User: The target is the probable endopeptidase p60 from Clavibacter sp.

Target sequence: MAFAKKQVLARKPYVWGDEGPNTFDCSGLVYAAYRSAGLGWPNWDRLNSSLYFSYTKHVPLSQLEPGDLLFYSYKGTVNTIHHISIYAGNGMMWEANSKDKGLLFSNIYSVKGLMPYGGRV

Starting binder: QPRFTLEELARGFMNDEPEDPNDPEEIAAAYRNAARYLRRQLGPGLSDAAIRAELARLLPQLRELRAEQ

Here is the predicted structure of the unmutated complex.
């Protein structure tokens, strides 16, 4: 979480397909944050939002803890997941949102399509 | 970890969407980064032709999903 906060406060740009050190997309920020903390799997590579859902333990939103991953979908299905963020606690998240909005600290309901389960690494 | 297919990796990558799936600069950047990403996952021998074919198939689907939002 400290890594993601640093990038948000530094106003790092969003670039689709990037995972740092200077630009990020949504899943790239998650990858970089967990790698910087020495967390995740030994061979945890840069994946995308839907594949991170497949790799994580699913937890109901009522049981989220800071650091858990949040997922957003176009159609409520795993194969339409298109966005991922890091839960910060208190209904807030760290995210690499879009080219226009950049990296943000935002409300978890500010992006459409929040999946009813988060992911714990 | 389970291995993923080219289709699964490419679809997940493309669904983590460009801001504008019709902007040639964003599409070009996405193709460059997708090639790097897919070769990391599937091996350096994955051909440019296979990568481009899969991404070209997925781009219209992404455009349709975005238009429905």

All structures and binding changes here are computed by a predictive model rather than measured.

Is the F4M+R40P design predicted to bind worse than the starting baseline?

Model: Yes, worse. The binder's loop residue Phe4 packs against target Leu51 and Tyr55, while its Arg40 in helix 2 only grazes the target. The mutant has no reliable placement. Losing an aromatic ring or putting proline into a helix could each be responsible.

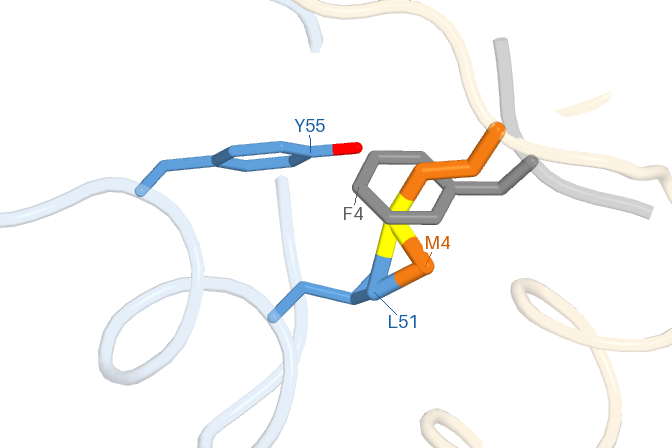
F4M beside target Leu51 and Tyr55, with the old side chain gray, the new one orange and target residues blue. These views use one predicted model apiece and draw its polar contacts as dashes; the discussion ignores those that don't recur across predictions.

User: Does E17Q+A30I hurt predicted binding?

Model: No, it helps greatly, and this becomes the baseline. In the binder's loop, Glu17 hardly reaches target Trp16, whereas Gln17 packs against it. Ile30 in helix 2 touches that tryptophan as alanine does, but offers more nonpolar surface. Covering the ring better plausibly helps, though neither mutation is tested alone.

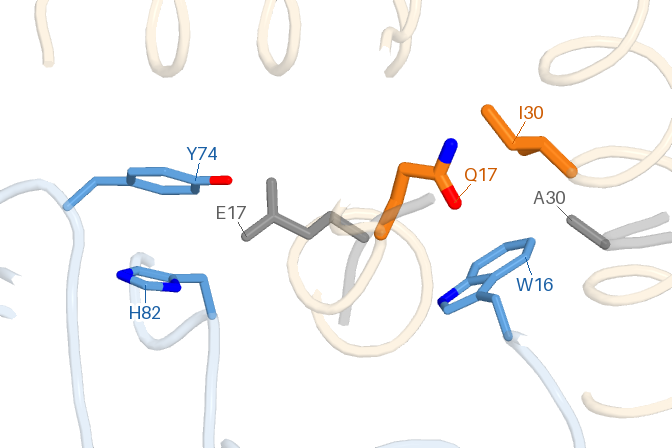
E17Q+A30I with target Trp16, Tyr74 and His82.

User: I need a binder at least as good as the baseline. Is L9I+F13R expected to clear that bar?

Model: No, it falls far short. In the binder's helix 1, Leu9 makes a backbone hydrogen bond to target Asn48, and Phe13 lies against target Trp16 and Gly17. The model cannot confidently dock the mutant. Charged arginine may suit that flat surface poorly, and isoleucine may also disturb the helix.

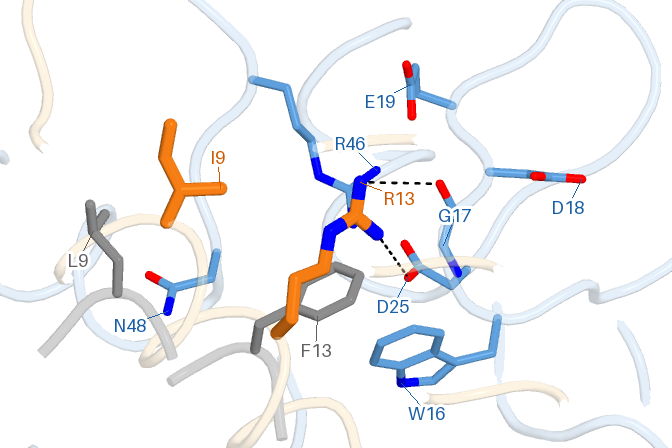
L9I+F13R with target residues including Trp16, Gly17 and Asn48.

User: Is R11F expected to keep, gain or lose binding?

Model: It is likely to lose a great deal. Arg11, in binder helix 1, rests against target Asn79, and with phenylalanine the pose becomes uncertain. A flexible, polar side chain probably suits that neighbor better than a rigid, nonpolar ring.

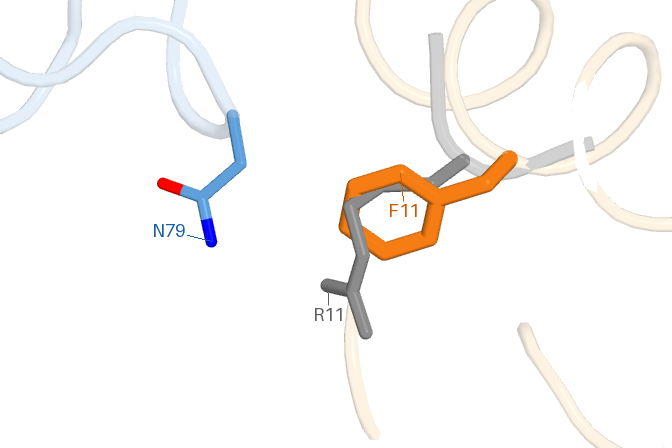
R11F beside target Asn79.

User: Is it true that I30A+N33Q would leave binding unaffected?

Model: No, predicted binding drops sharply. Both helix 2 residues of the binder pack against target Trp16, and Asn33 also hydrogen-bonds to its backbone. No dependable pose remains. Alanine offers less surface and glutamine may crowd the site, but their effects cannot be separated.

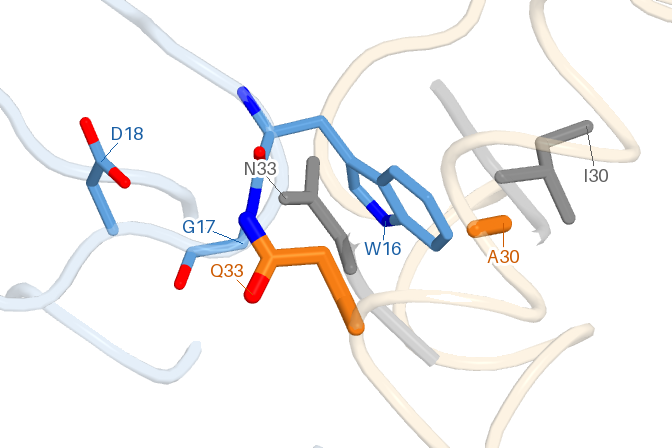
I30A+N33Q laid onto the baseline's pose, with target Trp16, Gly17 and Asp18.

User: E19F: keep or toss, binding-wise?

Model: Keep; predicted binding improves, making this the baseline. The binder's loop residue 19 trades a hydrogen bond to the backbone of target Lys99 for packing on target Trp16, a natural partner for an aromatic ring. Binder Gln17 also gains hydrogen bonds to target Tyr14 and Asp25, and binder Glu26 now touches the tryptophan.

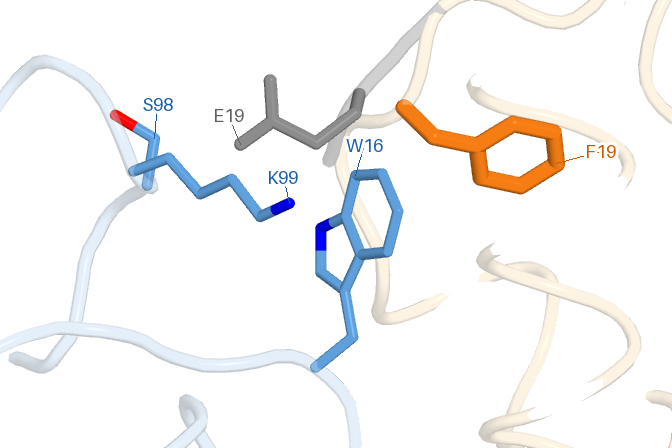
E19F with target Trp16, Ser98 and Lys99.

User: Is L9N+Q17N predicted to bind worse than the baseline?

Model: Yes, worse. Binder Asn9 keeps the backbone bond to target Asn48, and binder Asn17 retains glutamine's contacts with target Tyr14, Trp16 and Asp25. Binder Phe4 loses touch with target Asp45, but the contacts explain little. Leucine may matter for supporting helix 1.

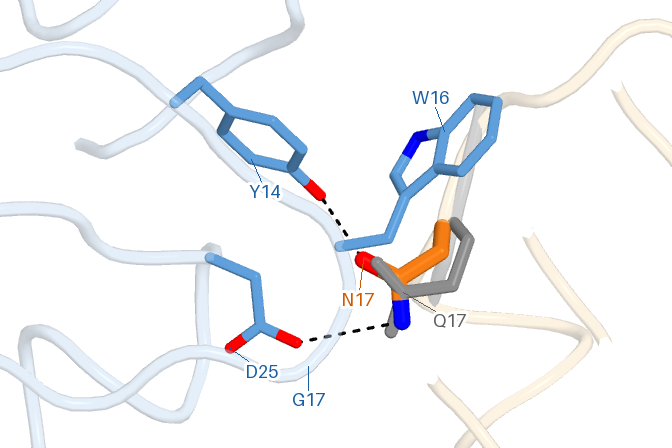
Q17N with target Tyr14, Trp16, Gly17 and Asp25.

User: Does F19M+Q69E hurt binding in the model?

Model: Yes, badly. Binder Met19 still packs against target Trp16, though without an aromatic face. At the binder's tail, Gln69 rests on target Tyr74, which Glu69 only brushes. Either change could contribute.

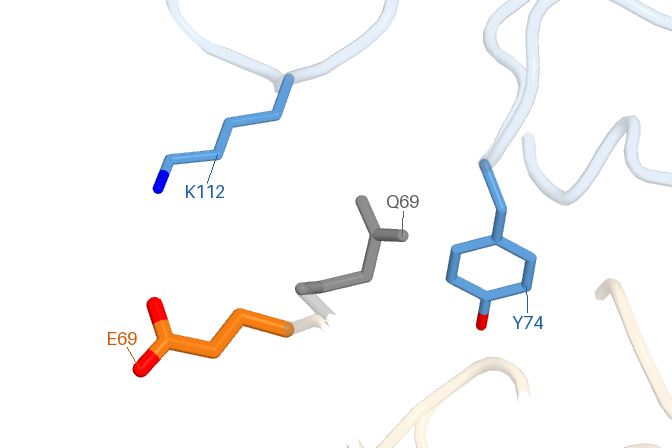
Q69E with target Tyr74 and Lys112.

User: Is Q69V expected to be at least as good as the baseline?

Model: No, it falls short. Binder Val69 preserves the packing on target Tyr74 and adds a backbone hydrogen bond to target Lys112, so the contacts do not explain the loss.

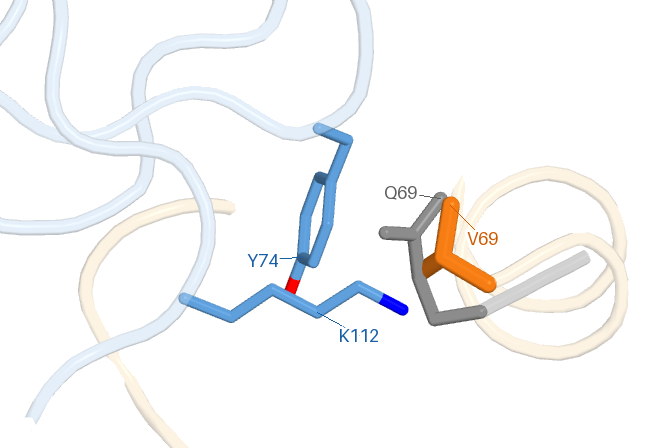
Q69V with target Tyr74 and Lys112.

User: Should I expect N33I to keep, gain or lose binding?

Model: Expect a large loss. Binder Asn33 sits against target Trp16, and isoleucine leaves the model unsure of the pose. Although a nonpolar group often suits tryptophan, this branched one may be too bulky here.

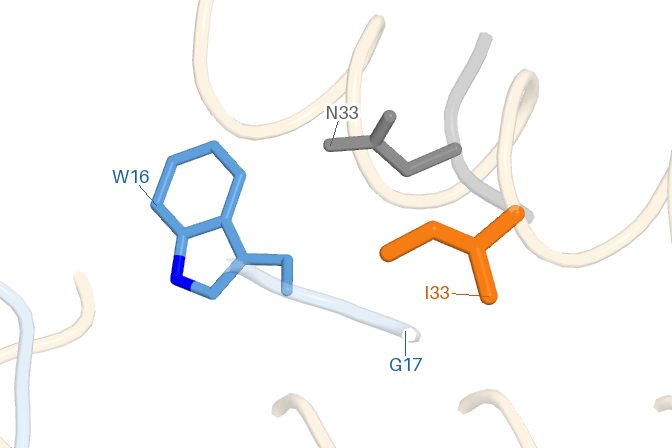
N33I laid onto the baseline's pose, with target Trp16 and Gly17.

User: Would F13W+E68M leave binding unaffected?

Model: No, computed binding falls steeply, with no trustworthy pose. Binder Phe13 lies against target Gly17, where a larger ring may not fit. Binder Glu68, in helix 3, forms a salt bridge with target Lys75 that methionine cannot make. Either could be costly.

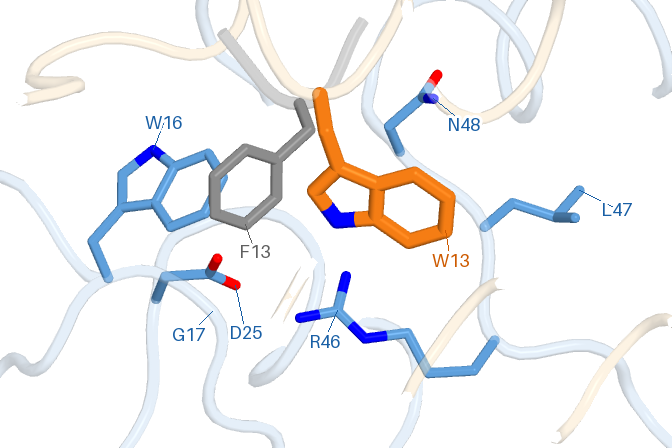
F13W with target residues including Trp16, Gly17 and Asn48.

User: Keep or toss N33A+L38I?

Model: Keep; modelled binding improves, and the baseline takes both mutations. Binder Ala33 only skims target Trp16, where asparagine packs against it. Binder residue 38, also in helix 2, has no consistent target contact either way. Given the glutamine and isoleucine designs, a small residue 33 may relieve crowding, though Ile38 could help indirectly.

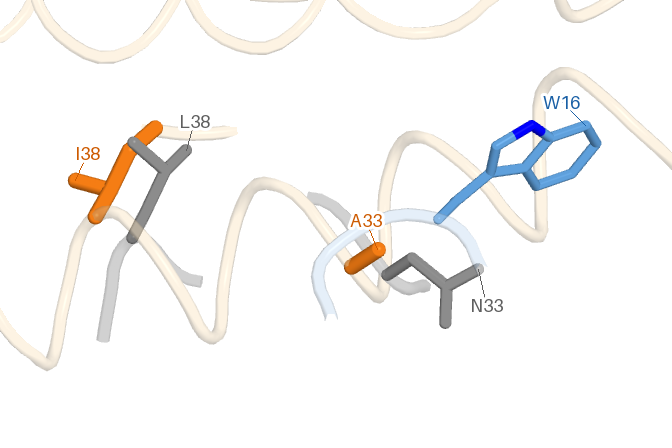
N33A+L38I with target Trp16.

User: Does the model rate I30A+R66A a worse binder than the baseline?

Model: Yes, far worse. Binder Ala30 still touches target Trp16, but binder Glu26 and Ala29 lose contact with it while Phe13 and Met14 gain it, suggesting a shifted fit. In binder helix 3, Ala66 gives up arginine's hydrogen bond and packing with target Tyr74. Both changes plausibly matter.

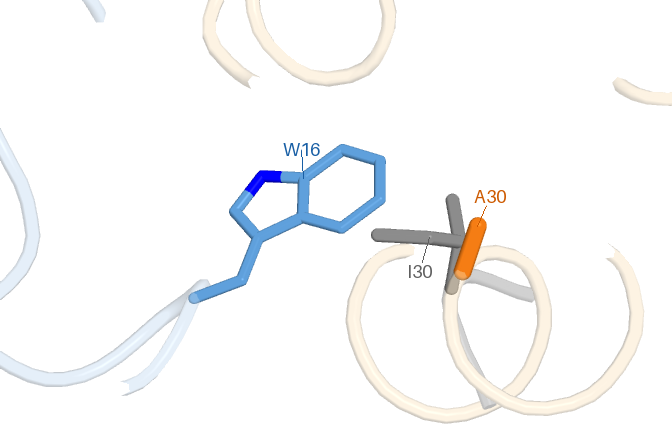
I30A beside target Trp16.

User: Does Q41H+A56D hurt predicted binding?

Model: No, it helps, and this is now the baseline. His41, in binder helix 2, keeps glutamine's hydrogen bond to the backbone of target Arg46, and binder Tyr37 gains packing on target Asn48. Binder residue 56, in helix 3, makes no lasting target contact before or after. These modest differences leave the cause unclear.

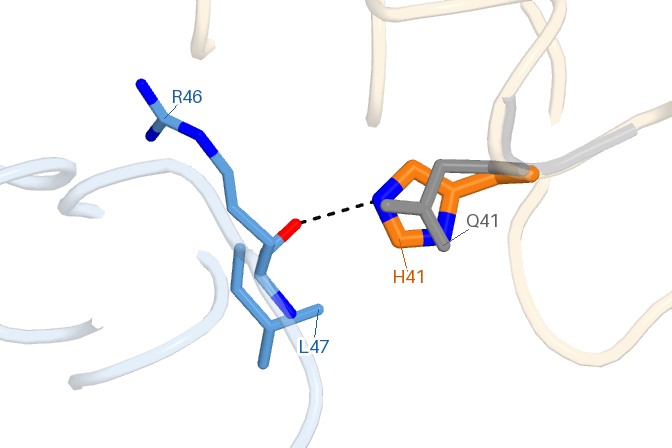
Q41H with target Arg46 and Leu47.

User: Is N15G+Q17H predicted to match or beat the baseline?

Model: No, it falls short. In binder helix 1, Gly15 loses asparagine's hydrogen bond to the backbone of target Asn79 and most of its contact with target His82. Binder His17 retains target Trp16 and Asp25 as partners but drops the bond to target Tyr14. Binder Arg66 also leaves target Tyr74. These losses probably outweigh new bonds between binder Gln69 and target Lys112.

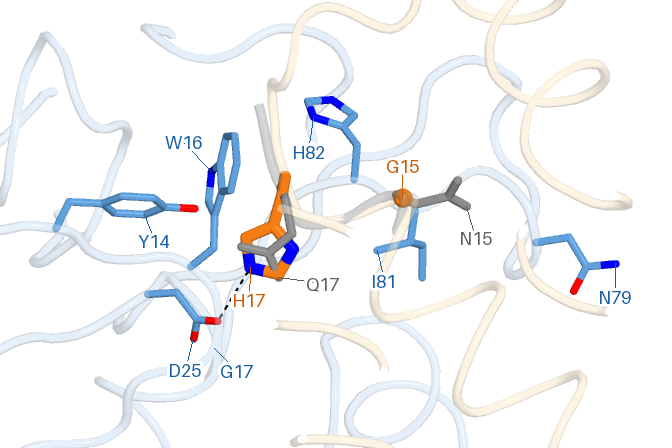
N15G+Q17H with target residues including Tyr14, Trp16, Asp25, Asn79 and His82.

User: Is P18S+E26Q likely to keep, gain or lose binding?

Model: It is predicted to lose heavily. The binder's loop residue Ser18 keeps proline's packing on target Tyr14 and Ser98, even adding a hydrogen bond to the tyrosine. However, Gln26 in binder helix 2 loses glutamate's contact with target Trp16, and binder Asp16 loses contacts with target Cys26 and the Ser49 backbone. Proline's rigidity may hold the loop in place, though it is not tested separately.

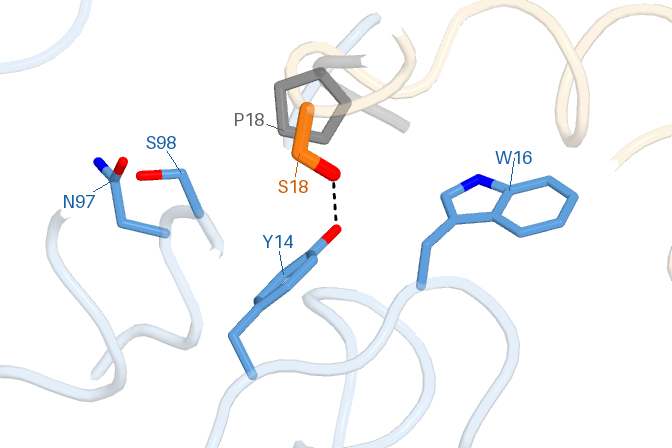
P18S with target Tyr14, Trp16, Asn97 and Ser98.

User: Which design is best overall?

Model: The one carrying E17Q+E19F+A30I+N33A+L38I+Q41H+A56D, which has a confident modelled interface and is predicted to bind far better than the start.

Final binder: QPRFTLEELARGFMNDQPFDPNDPEEIAAIYRAAARYIRRHLGPGLSDAAIRAELDRLLPQLRELRAEQ

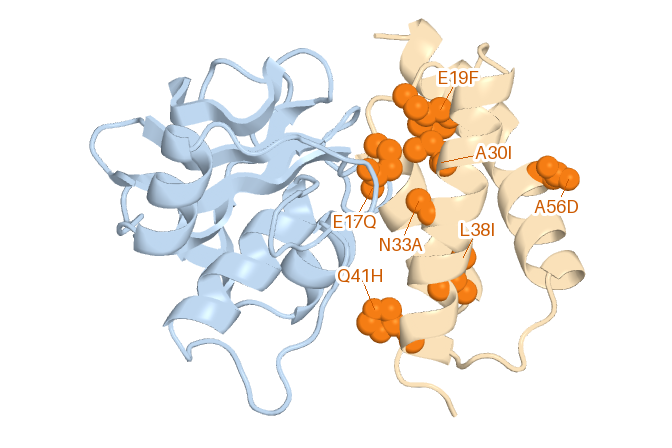
The final complex, with the target pale blue, the binder pale orange and side chains that differ from the start as orange spheres.

User: What does this target want from a binder?

Model: The predictions favor surrounding target Trp16, with the binder supplying an aromatic Phe19, a nonpolar Ile30, and packing from Gln17, Glu26 and Ala29, while residue 33 stays small. Binder Pro18 and Gln17 engage target Tyr14, and binder Phe13 covers target Gly17.

Around that center, they favor polar partners: binder Arg11 and Asn15 for target Asn79, binder Asp16 for target Ser49, binder Tyr37 for target Asn48, and binder His41 for the target Arg46 backbone. Binder Phe4 covers target Leu51 and Tyr55, while binder Arg66, Glu68 and Gln69 hold target Tyr74 and Lys75.

The clearest things to avoid in the binder are phenylalanine at 11, isoleucine at 33 and valine at 69, each unfavorable alone. Replacing Phe13 or Pro18, or shrinking Ile30, also looks risky, though that evidence comes only from paired mutations.